Student: What surface of the target does this nanobody cover?

Tutor: Mainly a helix near the C-terminus of a bacterial STAS domain-containing protein, along with neighboring loops. All structures and binding outcomes here are computational estimates, and none has been measured.

Student: The target sequence is: MKVYIFGNGNIKFSEFEVLYLKPLQELVFNKGVEFIVCDFRGVDTLIMEYLKSETPNVTVLHIGEQPRYIPDRYRTKVSQWKVIGSFEDDEARDRYAIENCTHFIAKDFNSSPKRKSGTQKNIELCLTLGKEQIE

The starting nanobody, numbered sequentially rather than by an antibody scheme, is: QVQLQESGGGLVQAGGSLRLSCAASGSYEKLTAMGWYRQAPGKQRELVAAITIDGVAYYANSVKGRFTISRDNAANTVYLQMNSLKPEDTAVYYCNVIDYRGGLRFKRYWGQGTQVTVSS

The two are predicted to dock like this:
């Protein structure tokens, strides 16, 4: 089970707690569950801060020479995390995450009738490629 | 409720071609994605191809270059053109659609399946 976790960069902590932490509480105890996250602000940062002491089974994806954010390794499990930064652009990185997951956790608050957010585009691609949403 | 009717399966010799069709009917709002999955005996069901309402197609590596997915949005019908068929393509093929019902609500629907058998 490989869970891709993503969402908006401007999420409020109260929204994050209800929508992301609640479904995660049981998953982190399962040794067979792996997590895939990116390195942006908002959901990505908050989920990494939650996971840093909970599980070694995390893969962080980024562009460029180093992640924009990764938690402190001191007294955490982050030293055991995988980090992959070989992607040419955001689309390639996101496509890798989507193709390599089995399940996903994501909520989008930033789309309107005229504009689809990157989070919403990735939700739709996950569903198109047969990935199961965890709510 | 969405109902899916697959057709076009059958028995074909290796190297041959088949065209699968799946028509969606019933109650839906926006079929944002349509696709084909397959399941061989004793194996897990796998994605074969998917196509978005905007016409963007995706393929499993095992079928790239041999299979072509298309859709007719006016008829809510998805097609799978299968060329250069191999015995390992033998499976039950399932149609799948994603209905976007607004408010970030999506619902997935499955067809009953159509058998494809490729003889050597």
């Amino acid at each position: 089970m490989k869970v891709y976790i993503f969402g908006n960069g401007n999420i409020k902590f109260s929204e994050f707690e209800v929508l992301y932490l609640k479904p995660l509480q049981e998953l982190v105890f399962n040794k067979g569950v792996e997590f895939i996250v990116c390195d942006f602000r908002g959901v990505d940062t908050l989920i990494m801060e939650y996971l840093k002491s909970e599980t070694p089974n995390v893969t962080v994806l980024h562009i460029g020479e180093q992640p924009r954010y990764i938690p402190d390794r001191y007294r955490t499990k982050v030293s055991q995390w995988k980090v992959i930064g070989s992607f040419e652009d955001d689309e390639a990185r996101d496509r890798y995450a989507i193709e390599n997951c089995t399940h996903f956790i994501a909520k989008d608050f930033n789309s309107s009738p005229k504009r689809k957010s990157g989070t919403q585009k990735n939700i739709e691609l996950c569903l198109t490629l047969g990935k199961e949403q965890i709510e | 409720q969405v109902q899916l009717q697959e057709s076009g399966g059958g028995l074909v010799q290796a190297g041959g071609s088949l065209r699968l069709s799946c028509a969606a009917s019933g109650s839906y709002e926006k079929l944002t994605a349509m696709g084909w999955y397959r399941q061989a005996p004793g194996k897990q069901r796998e994605l074969v191809a998917a196509i978005t309402i905007d016409g963007v197609a995706y393929y499993a590596n095992s079928v790239k270059g041999r299979f072509t997915i298309s859709r007719d949005n006016a008829a809510n019908t998805v097609y799978l053109q299968m060329n250069s068929l191999k015995p390992e393509d033998t499976a039950v093929y399932y149609c799948n659609v994603i209905d976007y019902r607004g408010g970030l609500r999506f619902k997935r629907y499955w067809g009953q399946g159509t058998q494809v058998t490729v003889s050597s």

The first step pairs the binder mutations p.Tyr58Asn and p.Phe106Arg. What happens?

Tutor: Tyr58 in CDR2 rests against target Arg95, Leu125, Thr128 and Leu129, and Phe106 in CDR3 against target Ile123, Glu124 and Leu127. The pair scores below the start, with no reliable pose. Polar replacements probably suit these largely hydrophobic patches poorly.

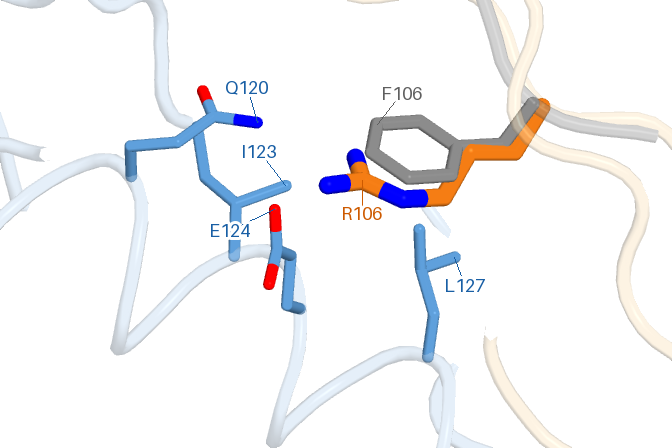
Binder p.Phe106Arg is overlaid on the earlier pose, old side chain gray and new orange, with target Gln120, Ile123, Glu124 and Leu127 blue. Here and below, any dashes link polar atoms that lie close in one sampled model; the text goes by what most predictions agree on, which may be fewer bonds.

Student: What about p.Thr52Ile with p.Tyr58His?

Tutor: Thr52 in CDR2 only grazes target Thr128, part of the patch under binder Tyr58. Predicted affinity decreases. The variant cannot be placed confidently, and neither mutation can be singled out.

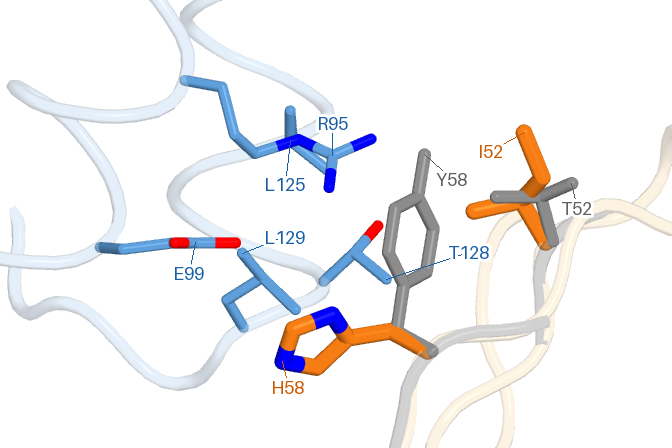
Binder p.Tyr58His and p.Thr52Ile are overlaid on the earlier pose near target Arg95, Leu125, Thr128 and Leu129.

Student: And p.Phe106Tyr?

Tutor: Phe106 lies on target Ile123, Glu124 and Leu127. Tyrosine scores far above it, giving a new working design. The ring keeps that packing and adds hydrogen bonds to target Gln120 and Glu124, so its hydroxyl likely suits the patch's polar rim. Binder Leu104 also reaches target Gln120, while binder Lys30 nears the similarly charged target Lys116.

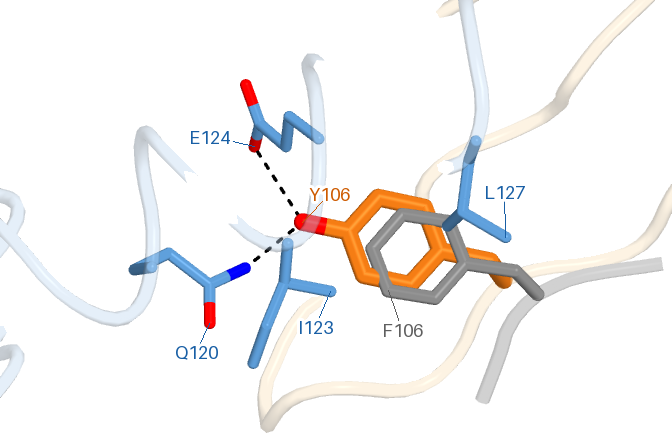
Binder p.Phe106Tyr appears with target Gln120, Ile123, Glu124 and Leu127.

Student: How do p.Thr52Gln and p.Ile98Thr fare?

Tutor: Thr52 brushes target Thr128, and Ile98 in CDR3 leans on target Leu127. This step scores far below the working design. Gln52 packs against and hydrogen-bonds to target Thr128, but Thr98 hardly reaches target Leu127. The lost hydrophobic contact may outweigh the new bond.

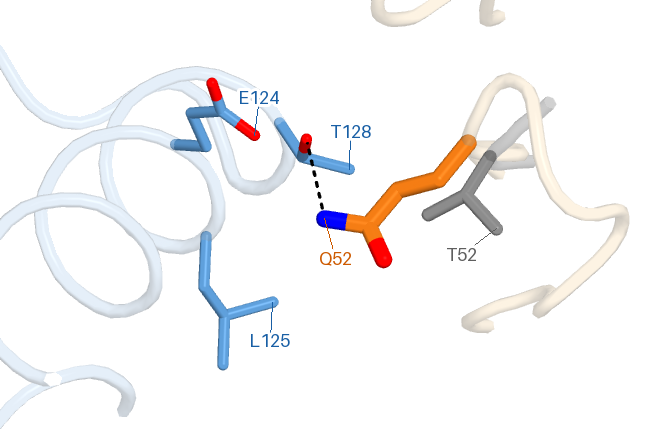
Binder p.Thr52Gln appears with target Glu124, Leu125 and Thr128.

Student: What does p.Ile98Asn do alone?

Tutor: It replaces the same isoleucine on target Leu127, and predicted affinity decreases sharply. No dependable pose emerges; a polar amide is presumably a poor partner for leucine.

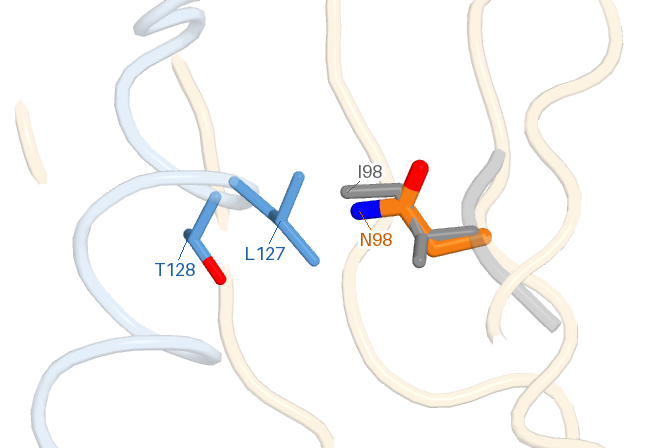
Binder p.Ile98Asn is overlaid on the earlier pose near target Leu127 and Thr128.

Student: And p.Ile98Met?

Tutor: Again the contact with target Leu127 is at stake. Methionine scores far below isoleucine and leaves the pose uncertain. Hydrophobicity alone seems insufficient: a long, flexible chain may fit less well than a compact, branched one.

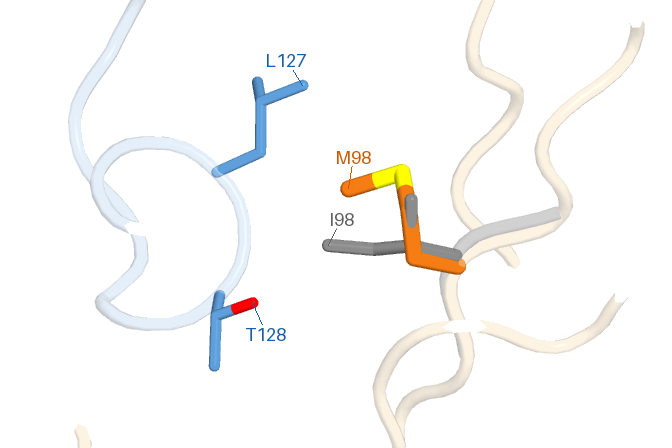
Binder p.Ile98Met appears with target Leu127 and Thr128.

Student: What follows from p.Tyr106Asp?

Tutor: Tyr106 covers target Ile123, Glu124 and Leu127 and hydrogen-bonds to Gln120 and Glu124. Predicted affinity decreases greatly, without a trustworthy pose. Aspartate removes the ring and may also repel target Glu124.

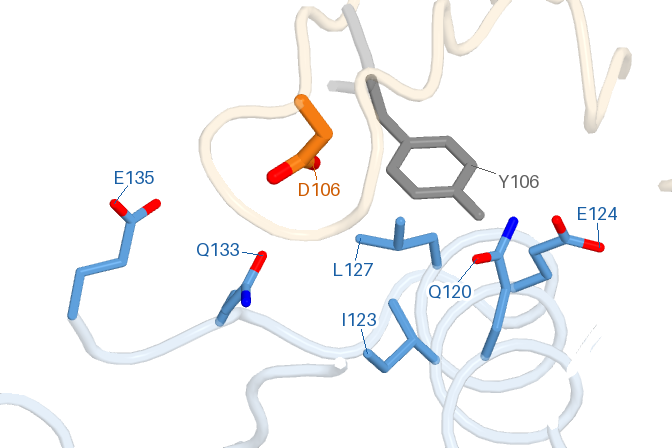
Binder p.Tyr106Asp appears with target Gln120, Ile123, Glu124 and Leu127.

Student: How about p.Thr32Val with p.Arg101Leu?

Tutor: Neither Thr32 in CDR1 nor Arg101 in CDR3 contacts the target consistently. The pair scores above the working design, and both are kept. Val32 lightly touches target Glu124, Leu101 has no stable partner, and binder Tyr100 gains a hydrogen bond to target Gln120. The loops may settle differently, but the contacts do not reveal which mutation matters.

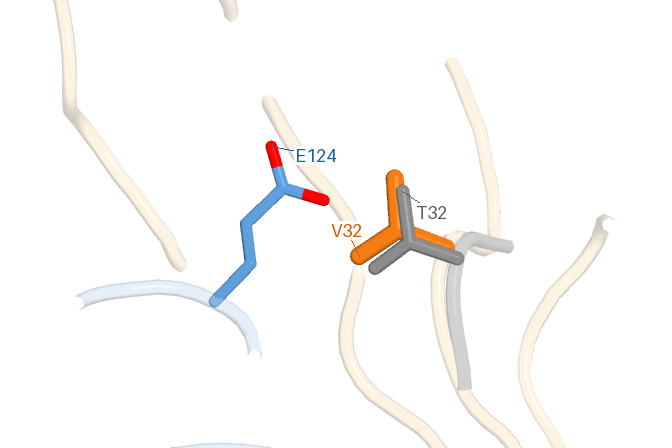
Binder p.Thr32Val appears with target Glu124.

Student: What comes of p.Ile98Val with p.Leu104Asn?

Tutor: Ile98 meets target Leu127, while Leu104 in CDR3 meets target Asp108 and Gln120. Predicted affinity increases, so both join the working design. Val98 retains the leucine contact. Asn104 rests on target Lys107, hydrogen-bonds to the backbone of target Asp108, and bonds through its own backbone to target Gln133.

Elsewhere, binder Thr52 settles onto target Thr128, and binder Asp54 forms a salt bridge with target Lys116, though it also nears the negative Glu124. Binder Tyr37 leaves target Gly130, and binder Tyr100 and Tyr106 lose their hydrogen bonds to target Gln120 and Glu124, respectively. An amide plausibly suits the target's polar loop better than leucine does, but the gain belongs to the pair.

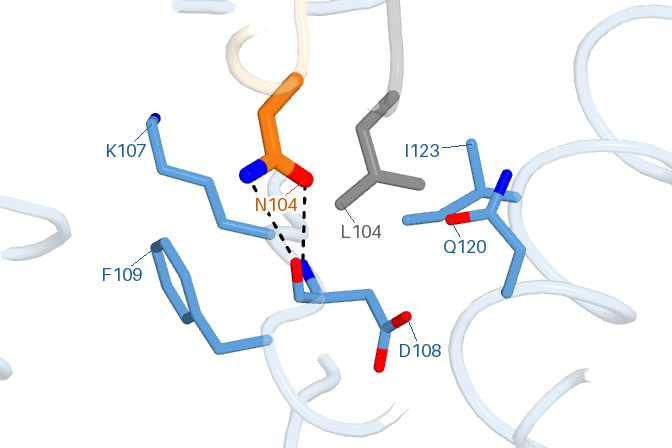
Binder p.Leu104Asn appears with target Lys107, Asp108, Phe109 and Gln120.

Student: And p.Thr52Ala with p.Val98Thr?

Tutor: Thr52 now sits against target Thr128, and Val98 against target Leu127. The variant scores far below the working design. Ala52 scarcely reaches its partner, whereas Thr98 stays in contact. Binder Asp54 loses its salt bridge, and binder Asn104 its bond to target Gln133. Reduced packing, a hydroxyl beside leucine, or both could be responsible.

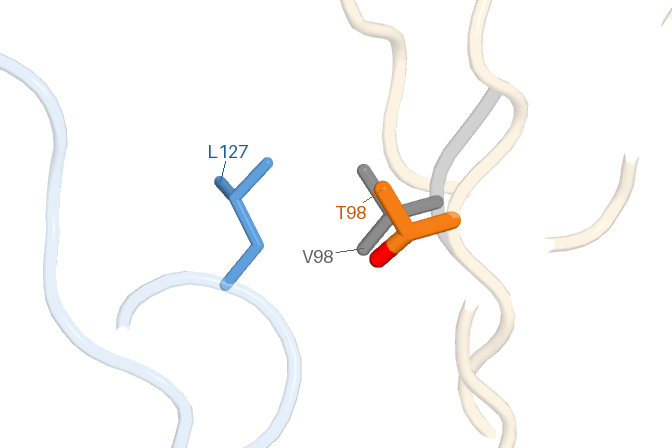
Binder p.Val98Thr appears with target Leu127.

Student: What does p.Gly103Gln do?

Tutor: Gly103 in CDR3 has no persistent target contact. Predicted affinity is essentially unchanged, so glycine stays. Glutamine finds no partner either, which probably explains the indifference.

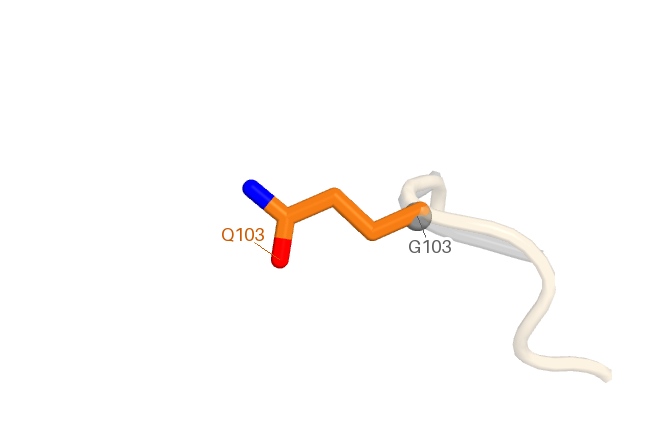
Binder p.Gly103Gln appears with no target residue near enough to draw.

Student: What about p.Thr52Ile with p.Tyr58Ser?

Tutor: Thr52 touches target Thr128, and Tyr58 now covers target Leu125 and Leu129. Predicted affinity decreases steeply. Ile52 keeps its contact, but Ser58 merely skims target Leu129, and the links to target Lys116 and Gln133 disappear. Serine is probably too small to replace the ring, though its effect is not isolated.

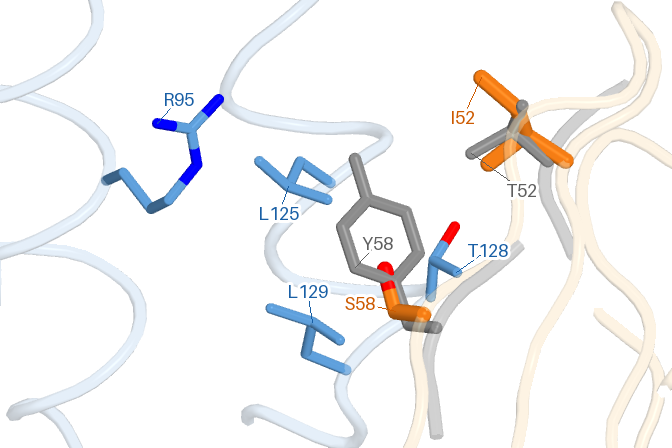
Binder p.Tyr58Ser and p.Thr52Ile appear with target Arg95, Leu125, Thr128 and Leu129.

Student: How do p.Asp54Gln and p.Arg108His fare?

Tutor: Asp54 in CDR2 pairs with target Lys116. Arg108 in CDR3 hydrogen-bonds to the backbone of target Leu127 and Lys131 and lies against Gly130. This step scores far below the working design. Gln54 only grazes target Lys116, His108 only grazes target Leu127, and binder Asn104 loses its bond to target Gln133. The likely costs are aspartate's charge and arginine's reach, in unknown proportions.

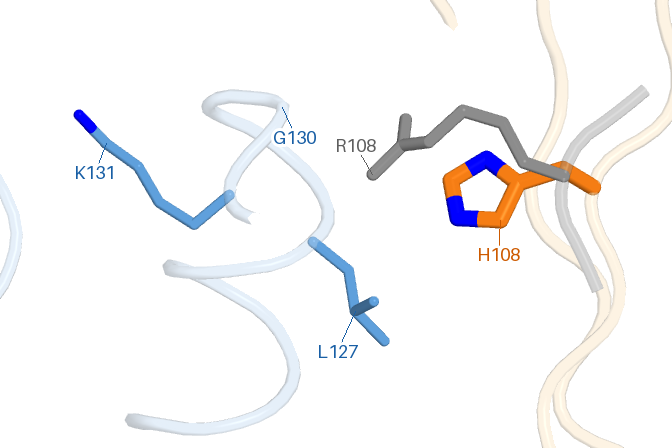
Binder p.Arg108His appears with target Leu127, Gly130 and Lys131.

Student: And p.Val98Ile with p.Tyr106Ala?

Tutor: Both existing residues touch target Leu127; Tyr106 also covers target Ile123 and bonds to Gln120. Predicted affinity decreases greatly. Both replacements still reach target Leu127, but alanine loses the ring's other contacts, and the bonds to target Lys131 and Gln133 vanish. Since isoleucine is tolerated in earlier designs, the missing ring is the likelier cause.

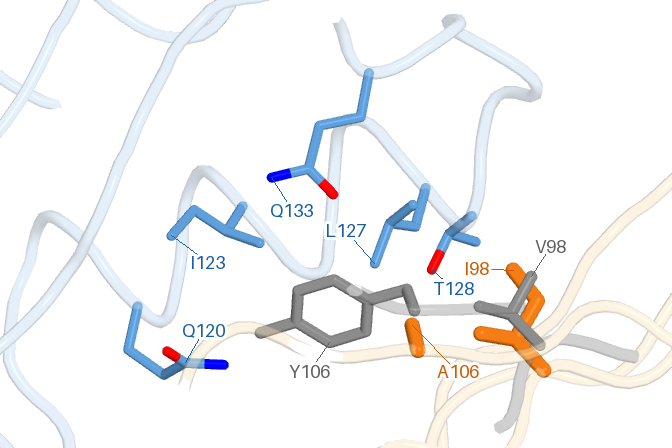
Binder p.Tyr106Ala and p.Val98Ile appear with target Gln120, Ile123, Leu127 and Thr128.

Student: What happens with p.Tyr100Arg?

Tutor: Tyr100 in CDR3 has no lasting target contact at this stage. The variant scores about level with the working design and is not kept. Arginine just brushes target Gln120, apparently too lightly to matter.

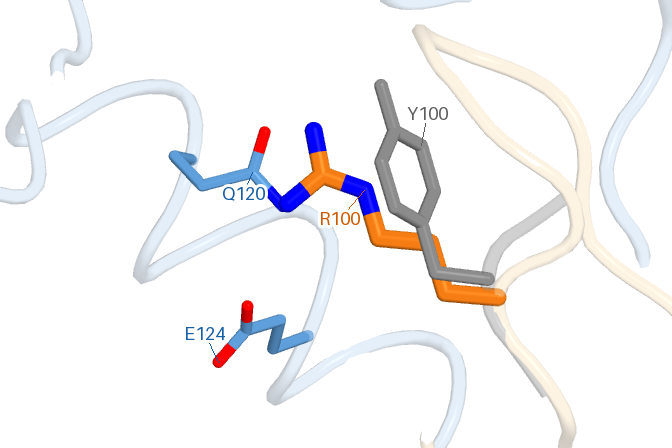
Binder p.Tyr100Arg appears with target Gln120 and Glu124.

Student: Which design is best overall?

Tutor: The one carrying p.Thr32Val, p.Ile98Val, p.Arg101Leu, p.Leu104Asn and p.Phe106Tyr. It scores far above the start, with a confidently predicted interface. Its sequence is: QVQLQESGGGLVQAGGSLRLSCAASGSYEKLVAMGWYRQAPGKQRELVAAITIDGVAYYANSVKGRFTISRDNAANTVYLQMNSLKPEDTAVYYCNVVDYLGGNRYKRYWGQGTQVTVSS

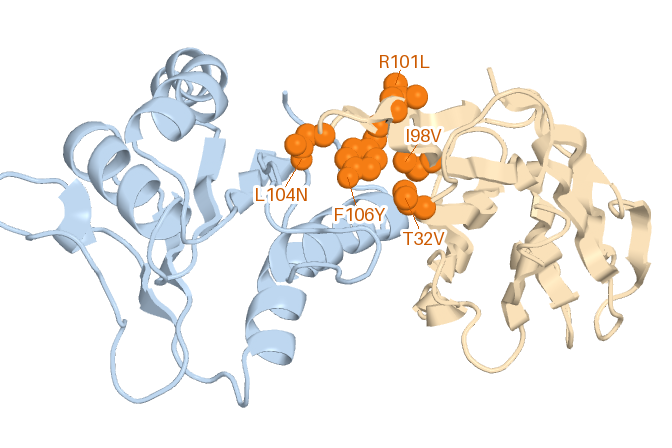
The whole final complex shows the target pale blue, the binder pale orange, and side chains that differ from the start as orange spheres.

Student: So what does this target want from a binder?

Tutor: The predictions favor hydrophobic cover for the target helix, edged with polar bonds. The clearest preferences are tyrosine at binder position 106, spanning target Ile123 and Leu127 while bonding to Gln120, and a branched hydrophobic valine or isoleucine at binder position 98.

Paired mutations give less direct support to binder Tyr58 over target Leu125 and Leu129, binder Thr52 on target Thr128, binder Asp54 opposite target Lys116, and binder Asn104 and Arg108 bonding to the target backbone. Binder Val32 and Leu101 are favored together for unclear reasons, while positions 100 and 103 tolerate the replacements tried.

The predictions argue against polar or long, flexible side chains at binder position 98, small or charged ones at 106 and, more tentatively, giving up the binder's Tyr58 ring, Asp54 charge or Arg108 reach.